Q: The target is the tRNA-binding domain of the phenylalanine--tRNA ligase beta subunit from Rickettsia bellii: AADLQKFEVAYIVSTKPHPSADKLKICEVETKNGNLQIVCGASNARAGIKVVLANIGVEIPNGKFKIKESNIRGEKSCGMLCSEEELFLASESEGIIELPEDAVVGEPFT

The starting design is an antibody Fv, numbered sequentially along each chain: VH: QVQLVQSGAEVKKPGASVKVSCKAFGYTFTEHALHWVRQAPGQGLEWVGWIDPKDGETNYAQKFQGRVTMTRDTSISTAYMELSRLRSDDTAVYYCARPYRSYEFLYIWGQGTMVTVSS VL: DIQMTQSPSSVSASVGDRVTIACRASESINGSVNWYQQRPGKAPQLLIYAGYILLSGVPSRFSGSGSGTDFTLTINSLQPEDFATYYCQQNFSDRLTFGGGTKLEIK

Backbone model:
Amino acid sequence: AADLQKFEVAYIVSTKPHPSADKLKICEVETKNGNLQIVCGASNARAGIKVVLANIGVEIPNGKFKIKESNIRGEKSCGMLCSEEELFLASESEGIIELPEDAVVGEPFT
Amino acid sequence: QVQLVQSGAEVKKPGASVKVSCKAFGYTFTEHALHWVRQAPGQGLEWVGWIDPKDGETNYAQKFQGRVTMTRDTSISTAYMELSRLRSDDTAVYYCARPYRSYEFLYIWGQGTMVTVSS
Amino acid sequence: DIQMTQSPSSVSASVGDRVTIACRASESINGSVNWYQQRPGKAPQLLIYAGYILLSGVPSRFSGSGSGTDFTLTINSLQPEDFATYYCQQNFSDRLTFGGGTKLEIK
Repeated sequence: AADLQKFEVAYIVSTKPHPSADKLKICEVETKNGNLQIVCGASNARAGIKVVLANIGVEIPNGKFKIKESNIRGEKSCGMLCSEEELFLASESEGIIELPEDAVVGEPFT
Repeated sequence: QVQLVQSGAEVKKPGASVKVSCKAFGYTFTEHALHWVRQAPGQGLEWVGWIDPKDGETNYAQKFQGRVTMTRDTSISTAYMELSRLRSDDTAVYYCARPYRSYEFLYIWGQGTMVTVSS
Repeated sequence: DIQMTQSPSSVSASVGDRVTIACRASESINGSVNWYQQRPGKAPQLLIYAGYILLSGVPSRFSGSGSGTDFTLTINSLQPEDFATYYCQQNFSDRLTFGGGTKLEIK
């Protein structure tokens, strides 16, 4: 099983539309080390939810790639908000993981 | 496992249309864009466009505006690319490819569909 | 659209050689370049994304570098399995474009 402790519980403080792509959102995400800008294409990304963050340097368990700071259509993205599929928690999933309201921002994901 | 499986080879005459299918396996079809890329024999890769399976929104390369239509059927996790008014220089292998979410690098590729246009 | 100019169009090299392939964008693309390998009769496969990051499983002899408009793919200590055609591709704009390709032939 994947070592899920590498992933962090985070909180989406706000979102705004990506200036060049309506399907992308620019998210302000509260983390243990301050707020980060993260570009996300998941339809359920919105202010007020707790999410699972892969910080720069974290390898996605689905074996695809290691997270790095990237520039997505001209906007900086400093991490990735994970889905159940990416963490091998489900074979298929919709959108990014939404955690219960009592999840503690900044703690490792279970 | 994540996989894209395309329809078989097609032979068409100039002026006809062709519709290539791409069936997705192993992931939630509506959560990822699907791109189409073609390659004429002995030539390089040429991006045709993408479709968002969730709502059917498309974005086509300028060269193909007015001749290409991309659609999908979410009930069978299948995307389609139709190219009309075919001419001989449309002869190519047509690939579908899935990016990794919003990153737009083309990670998962179908096996390709050869479309031959000959008079 | 952003043009990607790739050079050389072909290169012939020996096993063990160091090979460099260049890709120039018609405008600054802020490192948003990806590199693909295509073996004869096969679909392209991603090697490098975001200019320099190797996909898991890609041998460390491959590297990417560059900034602004000028990008390179380098293969150190060329191996027999590396002969293929290589493509750069930008994903800075919403309309993707590829370089013309570089065919790498082993002497």

How does it sit on the target?

A: Every structure and binding outcome here is a prediction from a modeled interface, not a measurement. Heavy Y100 rests against target F65, M80 and E86, and heavy R101 forms a salt bridge with that same E86. Heavy D52, D55 and E57 surround target K23, while the light chain lies along the target stretch from F65 to G74.

Q: The first trial combines heavy T28E, E31N and Y103T. What happens?

A: It is predicted to bind far more weakly. Originally, heavy T28 and E31 in CDR-H1 hydrogen-bond to target E85, S93 and G95, and heavy Y103 in CDR-H3 leans on target I72. The variant has no reliable pose, so its contacts are unknown and no single swap can be blamed.

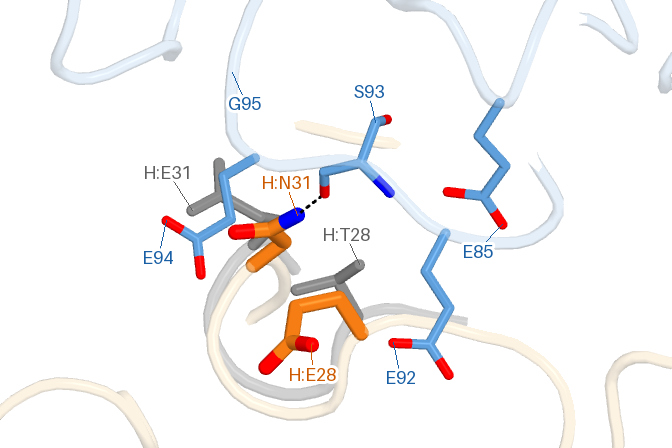
Heavy T28E and E31N near target E85, S93, E94 and G95, with old side chains gray, new ones orange and target residues blue. The close-ups each come from a single predicted structure, whose polar contacts are dashed; the discussion ignores those that don't recur across predictions.

Q: What about heavy R101E and Y107L with light L55M?

A: That is a large predicted loss. Heavy Y107 and light L55 only graze the target around K64, whereas heavy R101 pairs with target E86. An acid there could repel E86, but this is an inference, given three swaps and no dependable pose.

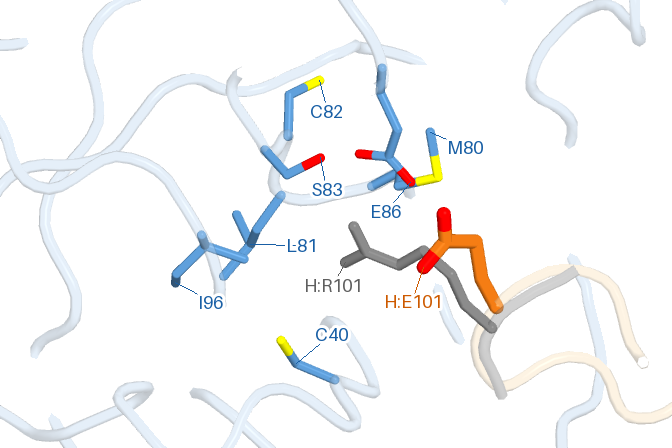
Heavy R101E beside target L81, S83 and E86.

Q: And heavy R101H with F105V, both in CDR-H3?

A: The pair underperforms badly in silico, so the start remains the running best. Histidine is shorter than arginine and mostly neutral, and may miss target E86 and the L81 backbone. Heavy F105 has no consistent contact but might support the loop. The variant's placement is too uncertain to tell.

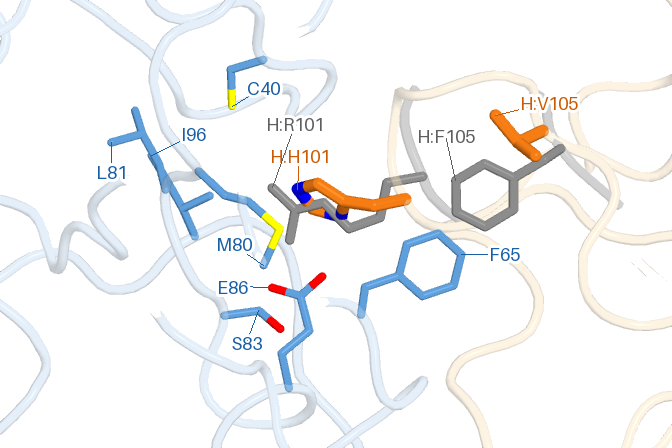
Heavy R101H and F105V with target F65, L81 and E86.

Q: How do light G31D, Y52D and N91D fare?

A: They are predicted to strengthen binding and join the running best. Light G31 in CDR-L1 has no lasting contact, and light Y52 in CDR-L2 just brushes target K68. As aspartates, both form salt bridges to that lysine, which plausibly explains the gain, though neither is tested alone. Light position 91 lacks a steady partner either way.

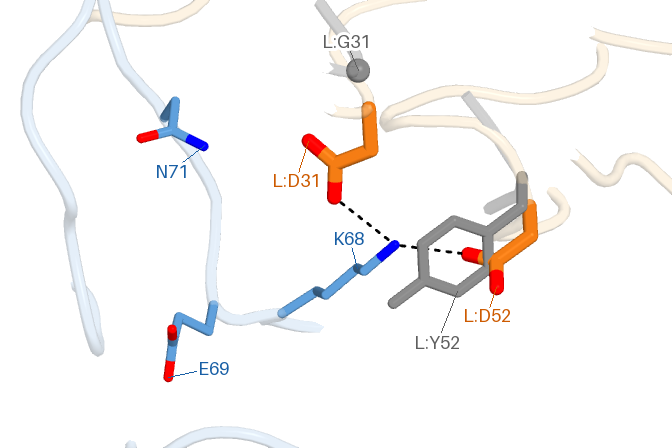
Light G31D and Y52D around target K68 and N71.

Q: What comes of heavy Y100F with light N30L?

A: This design is predicted to bind more tightly, and both swaps carry forward. Without its hydroxyl, heavy F100 gives up the hydrogen bond to target E86 but stays against the hydrophobic F65 and M80. Light L30 keeps its contact with target N71 and also reaches G74. Better nonpolar packing may be responsible, at either site or both.

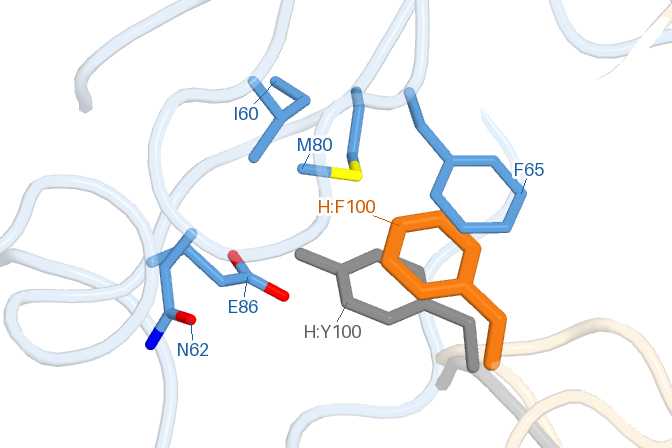
Heavy Y100F among target F65, M80 and E86.

Q: What of heavy E104W with light L55W and F92T?

A: Predicted binding is about the same, so the running best stands. Heavy W104 lies against target R73, which the glutamate now only skims, and light W55 meets target F65 as leucine does. Light T92 loses the phenylalanine's packing against target R73 and G74, plus a backbone hydrogen bond. These effects may cancel.

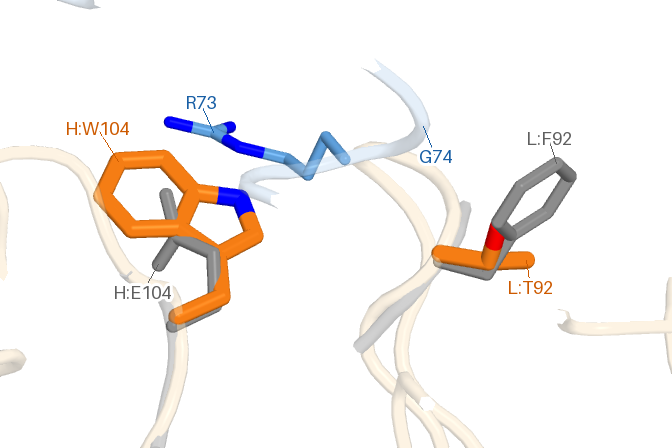
Light F92T and heavy E104W near target R73 and G74.

Q: And heavy Y103F with light L55M?

A: The result is roughly level in silico, and neither is kept. Heavy F103 still touches target I72 but loses the tyrosine's hydrogen bond and packing with S70. Light M55 takes over leucine's contact with target F65.

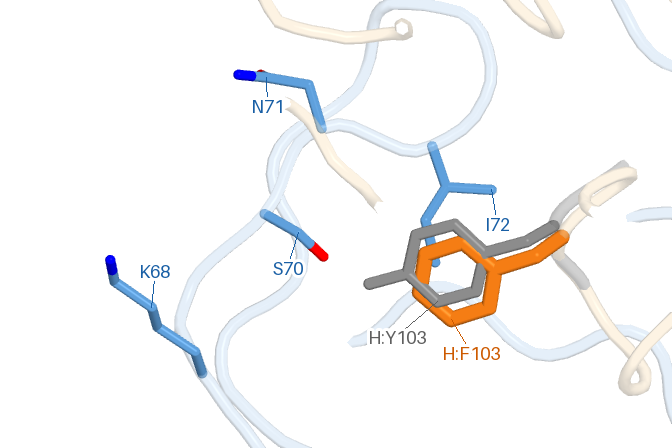
Heavy Y103F beside target S70 and I72.

Q: What does light L55M do alone?

A: It gives a predicted gain and becomes the running best. Both side chains at this CDR-L2 position contact target F65, but flexible methionine may fit the ring better. Elsewhere, heavy R98 gains a salt bridge to target E85 while heavy R101 loses its bond to the target L81 backbone, so the cause is unclear. The comparison suggests that heavy Y103F offsets this benefit in the previous trial.

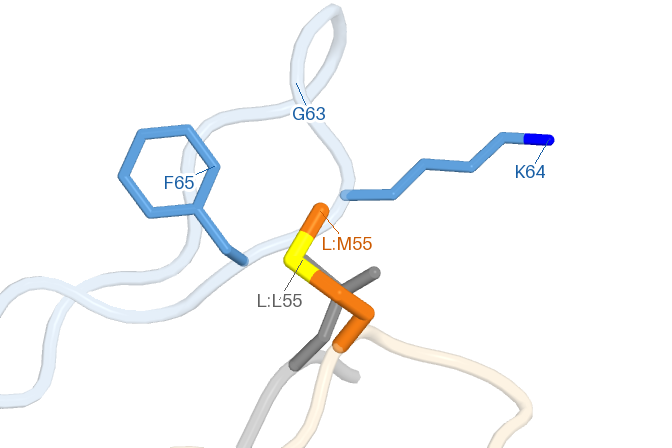
Light L55M next to target G63, K64 and F65.

Q: How about heavy Y103F with Y107E?

A: Together they are predicted to weaken binding and are dropped. Heavy F103 retains contact with target F65 and I72. Heavy E107 loses the tyrosine's packing against target G63 and scarcely reaches K64, making it the likelier cause, though it is not isolated.

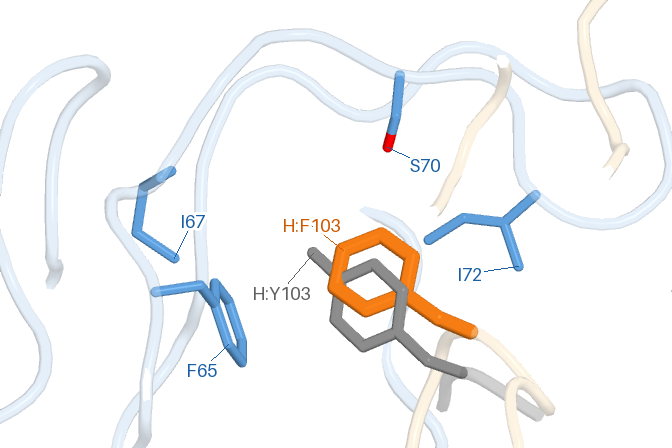
Heavy Y103F with target F65, I67 and I72.

Q: What happens with heavy R101I?

A: It is predicted to bind far more weakly than the running best. Arginine hydrogen-bonds to target S83 and pairs with E86, whereas isoleucine merely rests against A42. A branched hydrocarbon cannot replace those polar bonds, which probably accounts for the loss.

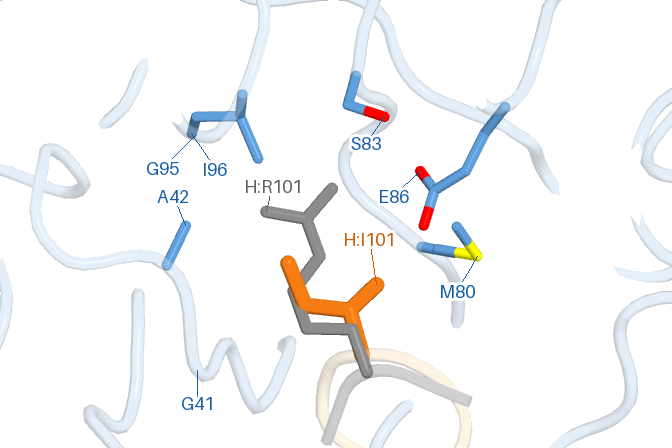
Heavy R101I among target G41, A42, S83 and E86.

Q: And heavy F105L?

A: It underperforms in silico, so phenylalanine stays. Heavy F105 contacts target F65 in the running best, and so does leucine, leaving the result largely unexplained. A ring may simply fit that aromatic partner better.

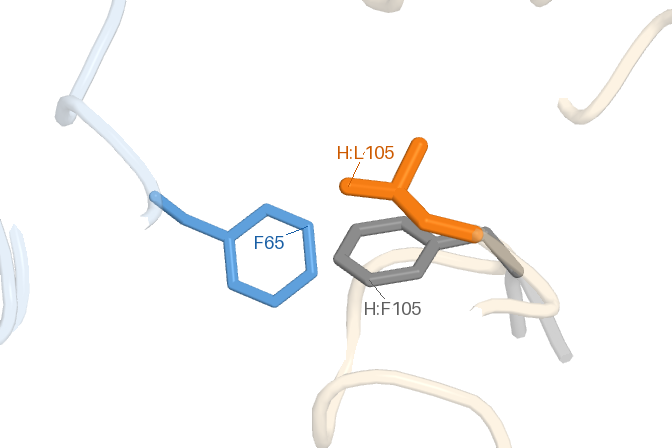
Heavy F105L beside target F65.

Q: What about heavy E57D and Y103F with light F92L?

A: There is little predicted change, and none is adopted. Heavy D57 in CDR-H2 preserves the salt bridge to target K23 and no longer crowds the like-charged D22. Heavy F103 keeps target I72 but loses F65, and light position 92 in CDR-L3 shifts from target G74 to R73.

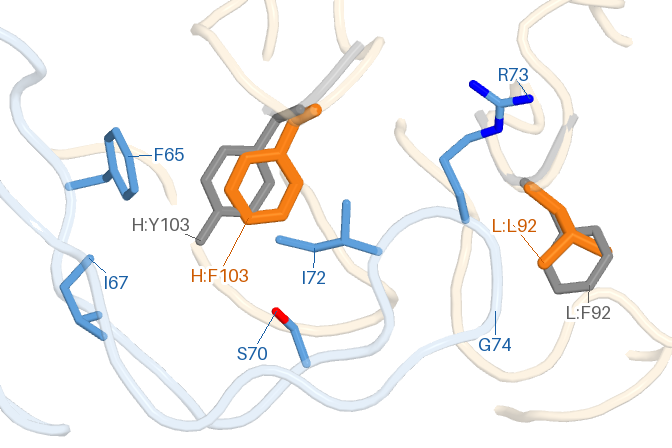
Heavy Y103F and light F92L near target F65, I72, R73 and G74.

Q: How does heavy R101Q do?

A: It performs about equally in silico, and arginine remains. Glutamine replaces the salt bridge with hydrogen bonds to target E86 and the L81 backbone, and nestles against M80. Set beside isoleucine, this suggests that well-placed hydrogen-bond donors matter more here than positive charge.

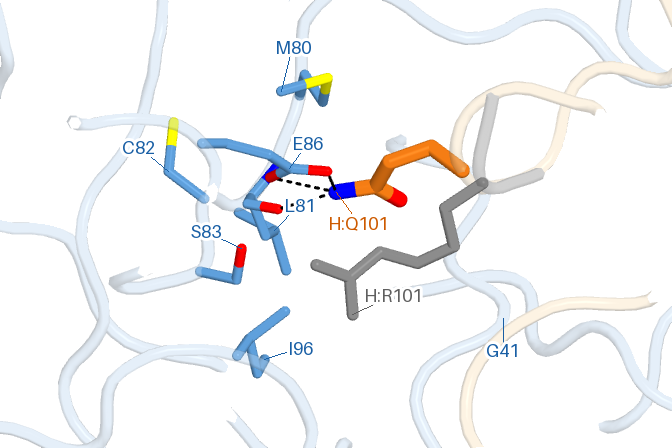
Heavy R101Q among target M80, L81 and E86.

Q: And heavy Y103F with light I53G?

A: This pair outperforms the running best in silico and replaces it. Heavy F103 keeps target I72 and trades F65 for S70. Light G53 gives up most of isoleucine's contact with target K68, while light Y49 gains a hydrogen bond to that lysine's backbone. Removing bulk may let CDR-L2 settle closer, but the glycine is never tested alone.

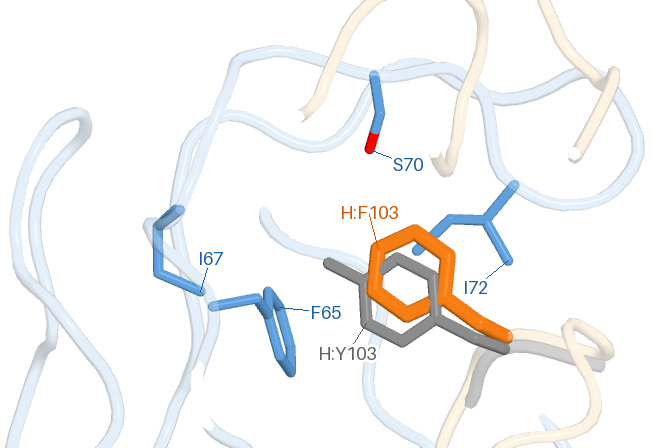
Heavy Y103F near target F65, S70 and I72.

Q: Which design is best overall?

A: That last one, which is predicted to bind far more tightly than the start and has a confidently modeled interface. It carries heavy Y100F and Y103F, and light N30L, G31D, Y52D, I53G, L55M and N91D.

Its sequence is: VH: QVQLVQSGAEVKKPGASVKVSCKAFGYTFTEHALHWVRQAPGQGLEWVGWIDPKDGETNYAQKFQGRVTMTRDTSISTAYMELSRLRSDDTAVYYCARPFRSFEFLYIWGQGTMVTVSS VL: DIQMTQSPSSVSASVGDRVTIACRASESILDSVNWYQQRPGKAPQLLIYAGDGLMSGVPSRFSGSGSGTDFTLTINSLQPEDFATYYCQQDFSDRLTFGGGTKLEIK

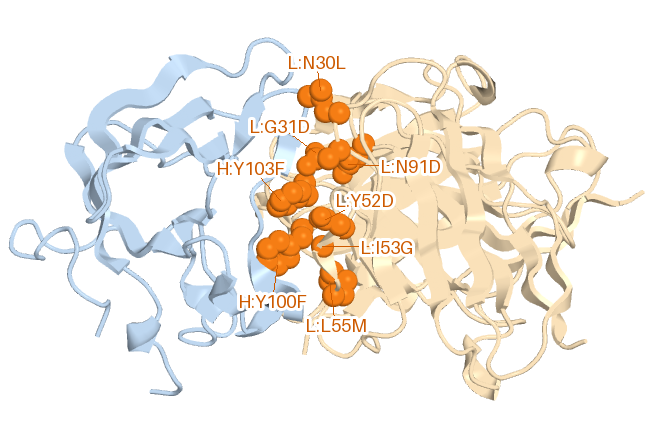
The final complex, with the target pale blue, the binder pale orange and side chains that differ from the start as orange spheres.

Q: So what does this target want from a binder?

A: The predictions favor nonpolar cover for target F65, M80 and I72, supplied by rings at heavy 100, 103 and 105 and light 49, with methionine at light 55. They also favor acids facing the target's lysines: light D31 and D52 at K68, and heavy D52, D55 and E57 at K23. At heavy 101, they prefer a long hydrogen-bond donor, arginine or glutamine, that reaches target E86.

The clearest things to avoid are isoleucine at heavy 101 and leucine at heavy 105. Glutamate or histidine at heavy 101, losing the ring at heavy 103 or 107, and heavy T28E and E31N also accompany predicted losses, though only in combination with other swaps.